User: What is the target, and where does the antibody sit on it?

Advisor: It is a DUF2634 domain-containing protein from Eubacteriales. The site spans several strands, neighboring loops rich in acidic residues, and a helical edge. Every structure and outcome here reflects a prediction of the interface rather than a laboratory measurement.

User: The target sequence is: MIQHTYDVQTFDDGNKIIRPALSNEYEALLGCLIDFPDLMERSVDIVIDGEAEIYNTAGNVFSADIEKEITVITCYLVDDYEPLCVSTEDLKKLLYEWNNIRRFKKSHSKLYDILLAELEAGNTIRETYRGRFSDSDETTFIFLNKTLKTKVRTDIPGITYMEVNDPHYWNAEYDDKENRL

The starting antibody Fv is: VH: EVQLQESGPSLVKPSQTLSLTCSVTGDPLGQNFYSWIRKFPGNKLEYMGYINYDGDANYHPSLKSRISITRDTSKNQHYLQLSSVTTEDTATYYCANFRLQYWGEGTLVTVSA VL: DIVLTQSPATLSVTPGDSVSLSCRASQSVKGYLHWYQQKSHESPRLLIKYVSLLHSGIPSRFSGSGSGTDFTLSINSVETEDFGMYFCQQGKGGPFTFGGGTKLEIK

In silico complex, binder last:
């Protein structure tokens, strides 16, 4: 499990975004998550789904050599980074979680604002689950300081189910107002 | 699987430009970097350079004045051109992925009058 | 350019022997040291990447070790299919370079 958190970056114009935070030994991985997170996810899926046994992908500064068990992240331009080895399965989990979160800014703006507010209040994401709801994936967020579960269809923008203080309850009680079911 | 195949003439005259094509098949995303490498008689390998997805190339300094690497993403091909060749450019030329994990079969190019 | 010096130039062995091939870099290449095998009329084949990581599909009799400037490829119990050329390659940068090779041949 790659140890990570999320924090809020505030720009000079007051715009806020969620971003991943990793320890210094994972600096090259953080670079990949910022630079080419979509391409990296798709590249990992190629290997995990068995379309290739190995796959290499790269962004502006960092590259990833992806195999089923291990992914090696390197800097190919200018610096003294050692190659960073991570479990490909752990990388997949982090990428899926991060890409879901960052895509919510456009696709599920109400959920994104809730996540921003919870992070600024000192809560953190404890775990997420990827599953199916009909023909879609879904994600559950459990905050450290309180239980807040959301079901989100990542293939249909704006559909969110929210469940508070019941980790076993899957029935929808709330949706983003823009995408009320 | 990603597969790479070099093609081009096997014989080039001195002072001419060597031109090779690398055709890429089985790359589901088509957004990779690719490298060119050559092997001289006597089993000496030389990294020549790479091209990124955006078409920006980086070259071995000793070749910089004579080499051009370009690509056509719609054809999934990338190209090597080496100008002003001499007999010392006789080698087997390979294309490979950026980190040299998988290679084409190679093509022998002889530079001879 | 980072120069990689391989030794010995030729190594003659009997199948079943265990061998070590040396690669020395003119300056630190950190963990960016890789090993390739090339048999006659074949493309180079990646064996070991990043000093010690076995590439997918490579037999476990191959292993790599070393750090900084001194690196070793080891073959435990050489098999007849292992004869050919072995190259080290540094991927740290400026530009990537290869060693001169070690020929592994049957005694």

Numbering is sequential along each chain. H: and L: mark the heavy and light chains, and target residues have no prefix. What do H:Y53N, H:D54N, L:H55V and L:S56Y do?

Advisor: This step ranks higher and becomes the working design. In CDR-L2, serine only grazes the target, whereas L:Y56 rests against E53 and hydrogen-bonds to E67 through its backbone. L:V55 loosens the histidine's contact with I54, and the CDR-H2 positions make little contact before or after. The added aromatic surface may help, but no substitution is tested alone.

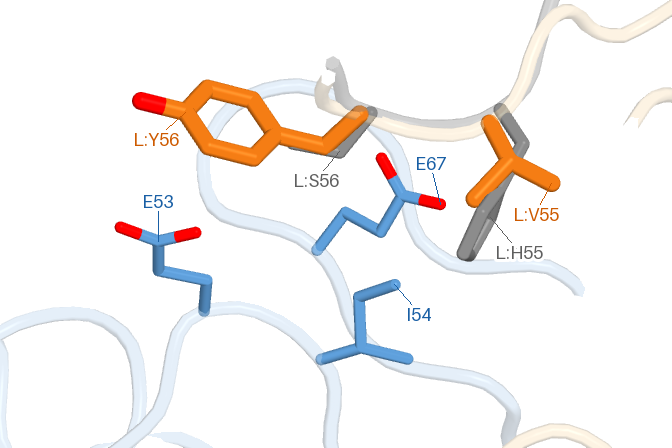
L:S56Y and L:H55V near E53, I54 and E67, with old side chains gray, new ones orange and target residues blue. The close-ups each come from a single predicted structure, whose polar contacts are dashed; the text goes by what most predictions agree on, which may be fewer bonds.

User: What about H:N32G, H:Q101N and L:Y56S?

Advisor: They are predicted to be tolerated, without gain, so the working design stays. Glycine removes a CDR-H1 hydrogen bond to Y55, while H:N101 in CDR-H3 adds one to N56. L:S56 trades the E53 contact for a side-chain bond to E67. These changes may offset each other.

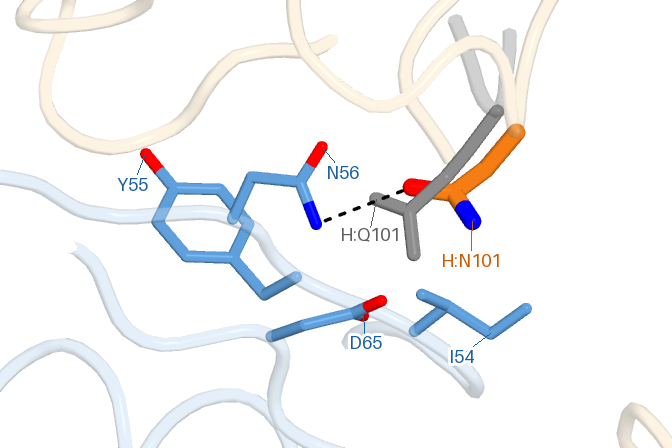
H:Q101N beside I54, Y55, N56 and D65.

User: How do H:P28W, H:F98R and H:Y102S fare?

Advisor: They rank far lower and are dropped. In the working design, H:P28 touches I46, while in CDR-H3, H:F98 lies against S63 and Y76 and H:Y102 against I54. The variant cannot be placed reliably, so its contacts are unknown. Replacing aromatic rings with charged or small side chains plausibly sacrifices packing.

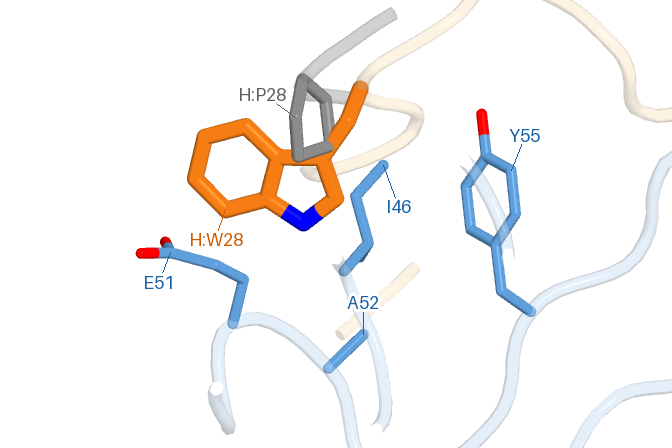
H:P28W with I46, E51, A52 and Y55.

User: And H:F33M, H:R99N, L:Y50I and L:K92Q?

Advisor: Predicted binding is much weaker, with no dependable binding geometry, so none is kept. The step removes the H:F33 ring from A58 and Y76, the H:R99 side chain that bonds to S63 and T74, and the L:K92 charge paired with D79. Isoleucine also cannot reproduce the hydrogen bond from L:Y50 to D65. Any of these could matter.

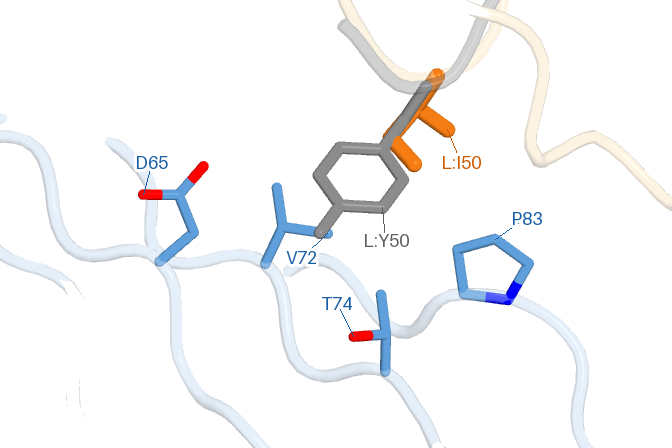
L:Y50I among D65, V72, T74 and P83.

User: What follows from H:P28E, H:G30I, H:F33H and H:Q101M?

Advisor: The variant comes out far behind in the prediction and is set aside. H:H33 adds hydrogen bonds to G59 and Y76, H:M101 reaches D65, and H:I30 brushes L39. However, H:E28 loses proline's contact with I46, and neighboring H:L29 leaves R42 and S43. Another negative charge may suit this acidic target poorly, but the contacts do not clearly explain so large a drop.

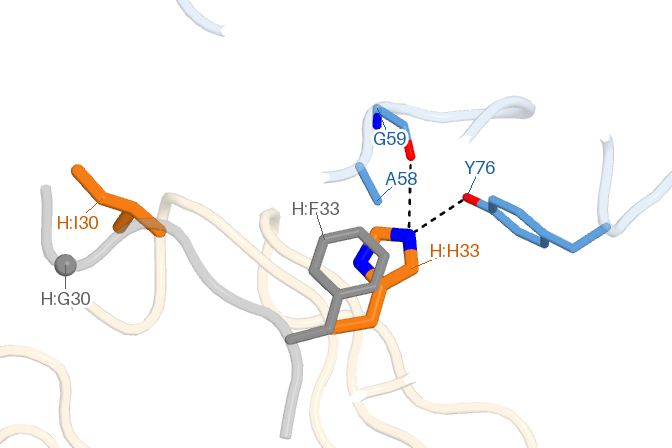
H:F33H and H:G30I, shown with A58, G59 and Y76.

User: What happens with H:Q31N, H:R99Q and L:Y32H?

Advisor: Together they are predicted to be advantageous and enter the working design. In CDR-H3, H:Q99 stays against N56 and D65, exchanging arginine's bonds to S63 and T74 for one to the T57 backbone. H:N32 and H:N97 gain bonds to N56. In CDR-L1, the smaller L:H32 retains T74, P83 and the bond to the Y81 backbone, while H:N31 eases away from L39. A better fit of neutral amides along the strand may explain the gain.

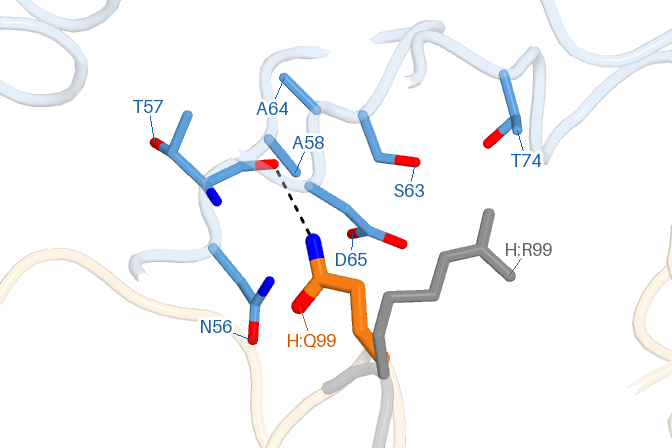
H:R99Q amid N56, T57, S63, D65 and T74.

User: How about H:L29W, H:N97V, H:Q99S and H:Q101W?

Advisor: This step is predicted to be very damaging and is discarded. No trustworthy complex emerges. Valine cannot make the H:N97 side-chain bond to N56, and serine probably lacks the reach to T57. Tryptophans may also crowd the spots where H:L29 nestles among L39, R42, S43, I46 and Y55, and where H:Q101 meets I54.

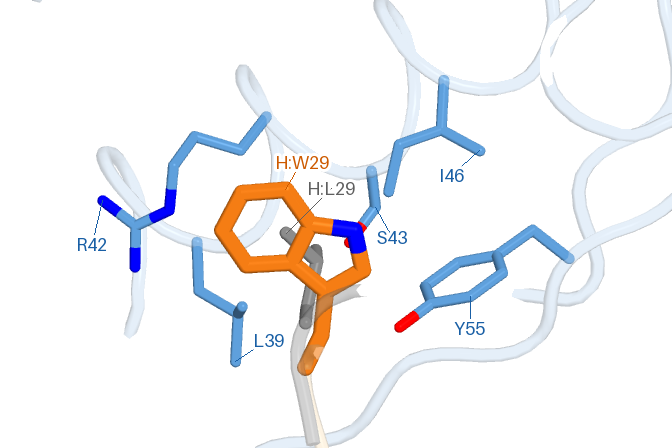
H:L29W with L39, R42, S43, I46 and Y55.

User: What do L:K30G, L:H32N and L:V55M do?

Advisor: They rank far lower, leaving the working design unchanged and the variant's placement uncertain. Glycine cannot form the L:K30 salt bridge to D80, and asparagine lacks the ring that L:H32 lays against T74 and P83. Since L:V55 only skims I54 and E67, the CDR-L1 losses seem likelier causes, though methionine could contribute.

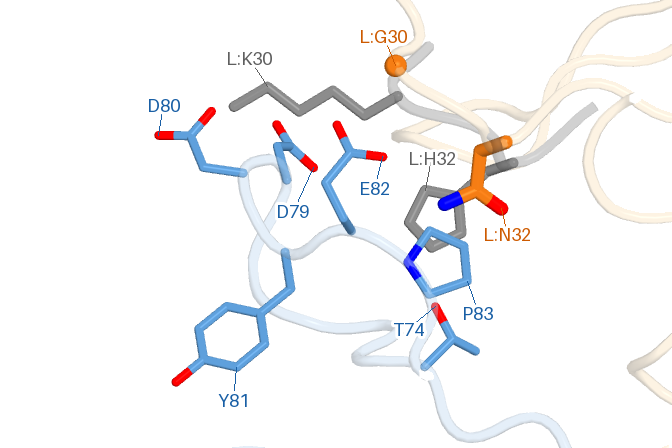
L:H32N and L:K30G near T74 and the loop from D79 to P83.

User: And H:Q99N, L:K30N and L:Y50H?

Advisor: Predicted binding is far weaker, so these are left behind. The shorter H:N99 bonds to D65 instead of the T57 backbone, and the bonds from H:N32 and H:N97 to N56 disappear. L:N30 exchanges the D80 salt bridge for a bond to the D79 backbone. L:H50 still covers V72, T74 and P83 but loses D65, suggesting that tyrosine's reach and hydroxyl matter.

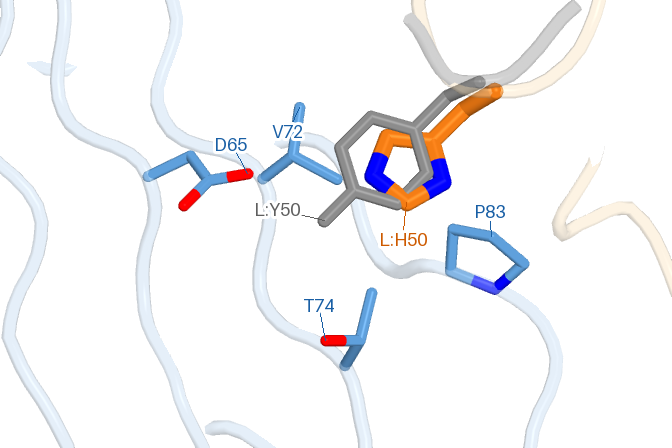
L:Y50H beside D65, V72, T74 and P83.

User: What comes of H:F33L, H:Y34W and L:L54E?

Advisor: This variant comes out ahead in the prediction and becomes the working design. H:L33 keeps Y76 but releases A58, while H:W34 has no stable target contact and L:E54 only grazes E67, like their predecessors. Nearby, H:N31 gains hydrogen bonds to Y55, T57 and A58, as H:P28 leaves I46 and Y55 and H:L29 leaves R42. The benefit may be indirect, with CDR-H1 settling along the strand.

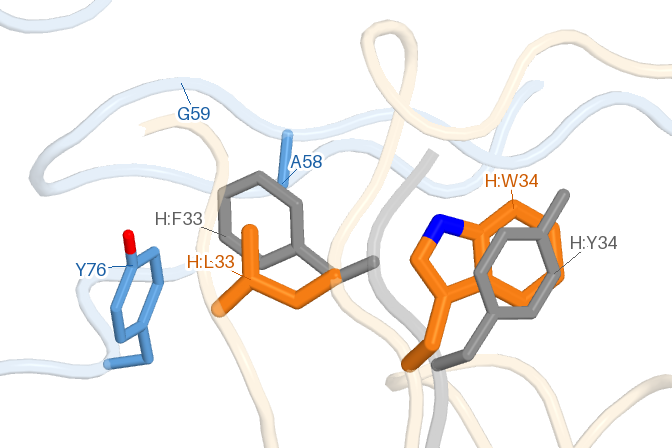
H:F33L and H:Y34W with A58, G59 and Y76.

User: How do H:N31Q, H:N32G and H:L33F compare?

Advisor: They rank lower and are not adopted. H:F33 regains A58 and H:P28 regains I46 and Y55. H:Q31 still bonds to the strand but lacks the backbone pairing with A58, and H:G32 loses N56 and T57. H:N97 and H:Q99 also lose their strand bonds, suggesting that this network outweighs the recovered packing.

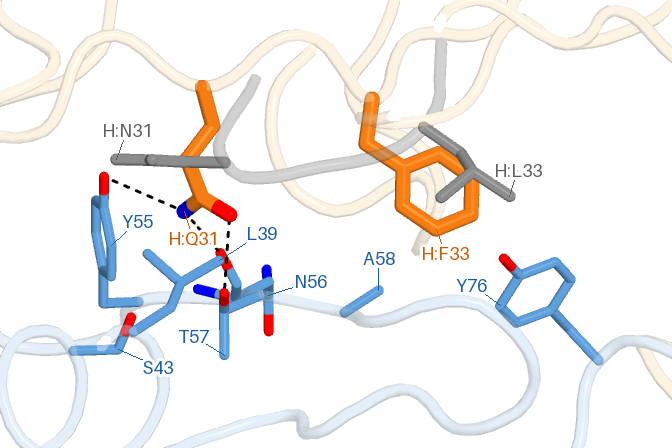
H:N31Q and H:L33F near L39, Y55, N56, T57, A58 and Y76.

User: What about H:Y50F, H:N53G and L:K30R?

Advisor: The ranking is about level, and the working design stays. H:F50 meets Y76 as tyrosine does, so that hydroxyl looks dispensable. H:G53 loses a bond to the A58 backbone, perhaps balanced by L:R30 adding a bond to the D80 backbone and a salt bridge to E82.

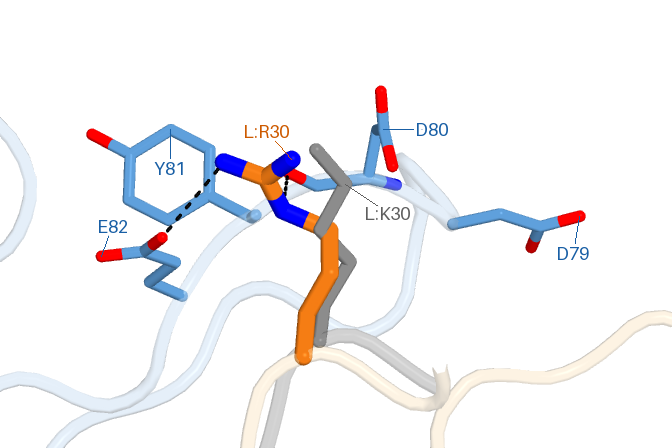
L:K30R beside D79, D80, Y81 and E82.

User: What is the effect of L:K49Q, L:Y56N and L:K92L?

Advisor: They are predicted to be very harmful and are not kept. The prediction settles on no reliable arrangement. Framework residue L:K49 loses the charge that pairs with E67, L:Y56 loses the ring lying against E53 and I54, and in CDR-L3 a nonpolar leucine replaces lysine beside D79. Removing positive charges from this acidic neighborhood is a plausible cause.

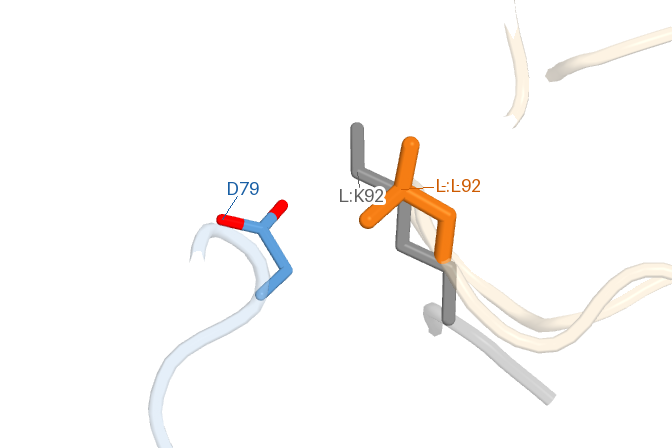
L:K92L near D79, with the variant overlaid on the earlier design's pose.

User: And H:N97H, L:G31L and L:Y56L?

Advisor: This step ranks far lower, so the working design holds. H:H97 still bonds to N56, L:L31 presses closer to P83, and L:L56 retains E53 and I54 but loses the backbone bond to E67. Elsewhere, H:Q99 leaves D65, H:Q101 leaves N56 and L:H32 leaves T74. Added bulk at H:97 or L:31 may displace these neighbors.

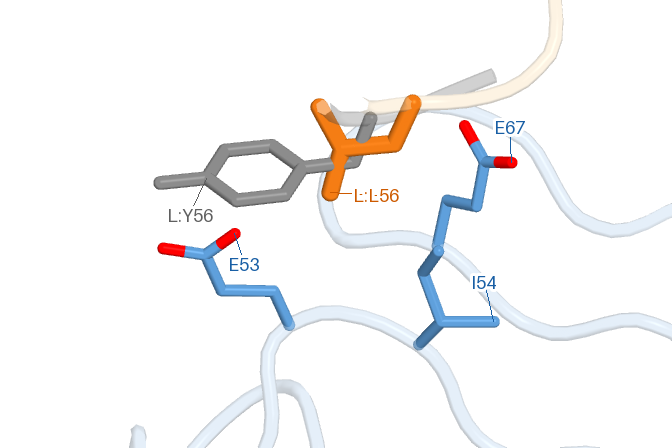
L:Y56L with E53, I54 and E67.

User: Which design is best overall?

Advisor: The working design, which ranks far higher than the start and has a confidently predicted interface. It carries H:Q31N, H:F33L, H:Y34W, H:Y53N, H:D54N, H:R99Q, L:Y32H, L:L54E, L:H55V and L:S56Y.

Its sequence is: VH: EVQLQESGPSLVKPSQTLSLTCSVTGDPLGNNLWSWIRKFPGNKLEYMGYINNNGDANYHPSLKSRISITRDTSKNQHYLQLSSVTTEDTATYYCANFQLQYWGEGTLVTVSA VL: DIVLTQSPATLSVTPGDSVSLSCRASQSVKGHLHWYQQKSHESPRLLIKYVSLEVYGIPSRFSGSGSGTDFTLSINSVETEDFGMYFCQQGKGGPFTFGGGTKLEIK

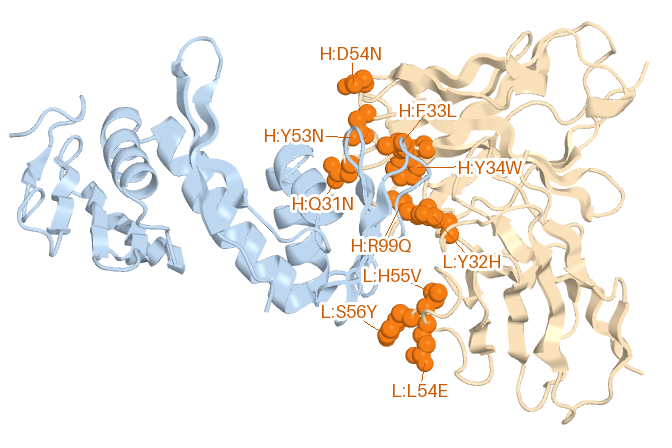
The final complex, with the target pale blue, the binder pale orange and side chains that differ from the start as orange spheres.

User: What does this target want from a binder?

Advisor: The predictions favor neutral amides at H:N31, H:N32, H:N97 and H:Q99, hydrogen-bonding along Y55 to A58. They favor hydrophobic or aromatic side chains at H:33, H:50 and H:98 around Y76, and rings at L:32 and L:50 over T74 and P83, with L:Y50 also reaching D65. The acidic loops appear to suit positive charges at L:30, L:49 and L:92, while either tyrosine or serine at L:56 preserves the backbone bond to E67.

Because substitutions come in groups, individual effects remain inferences. The predictions disfavor combinations that shorten H:Q99, replace L:Y50 or H:F98, remove those positive charges, or add bulk at H:29, H:97 or L:31.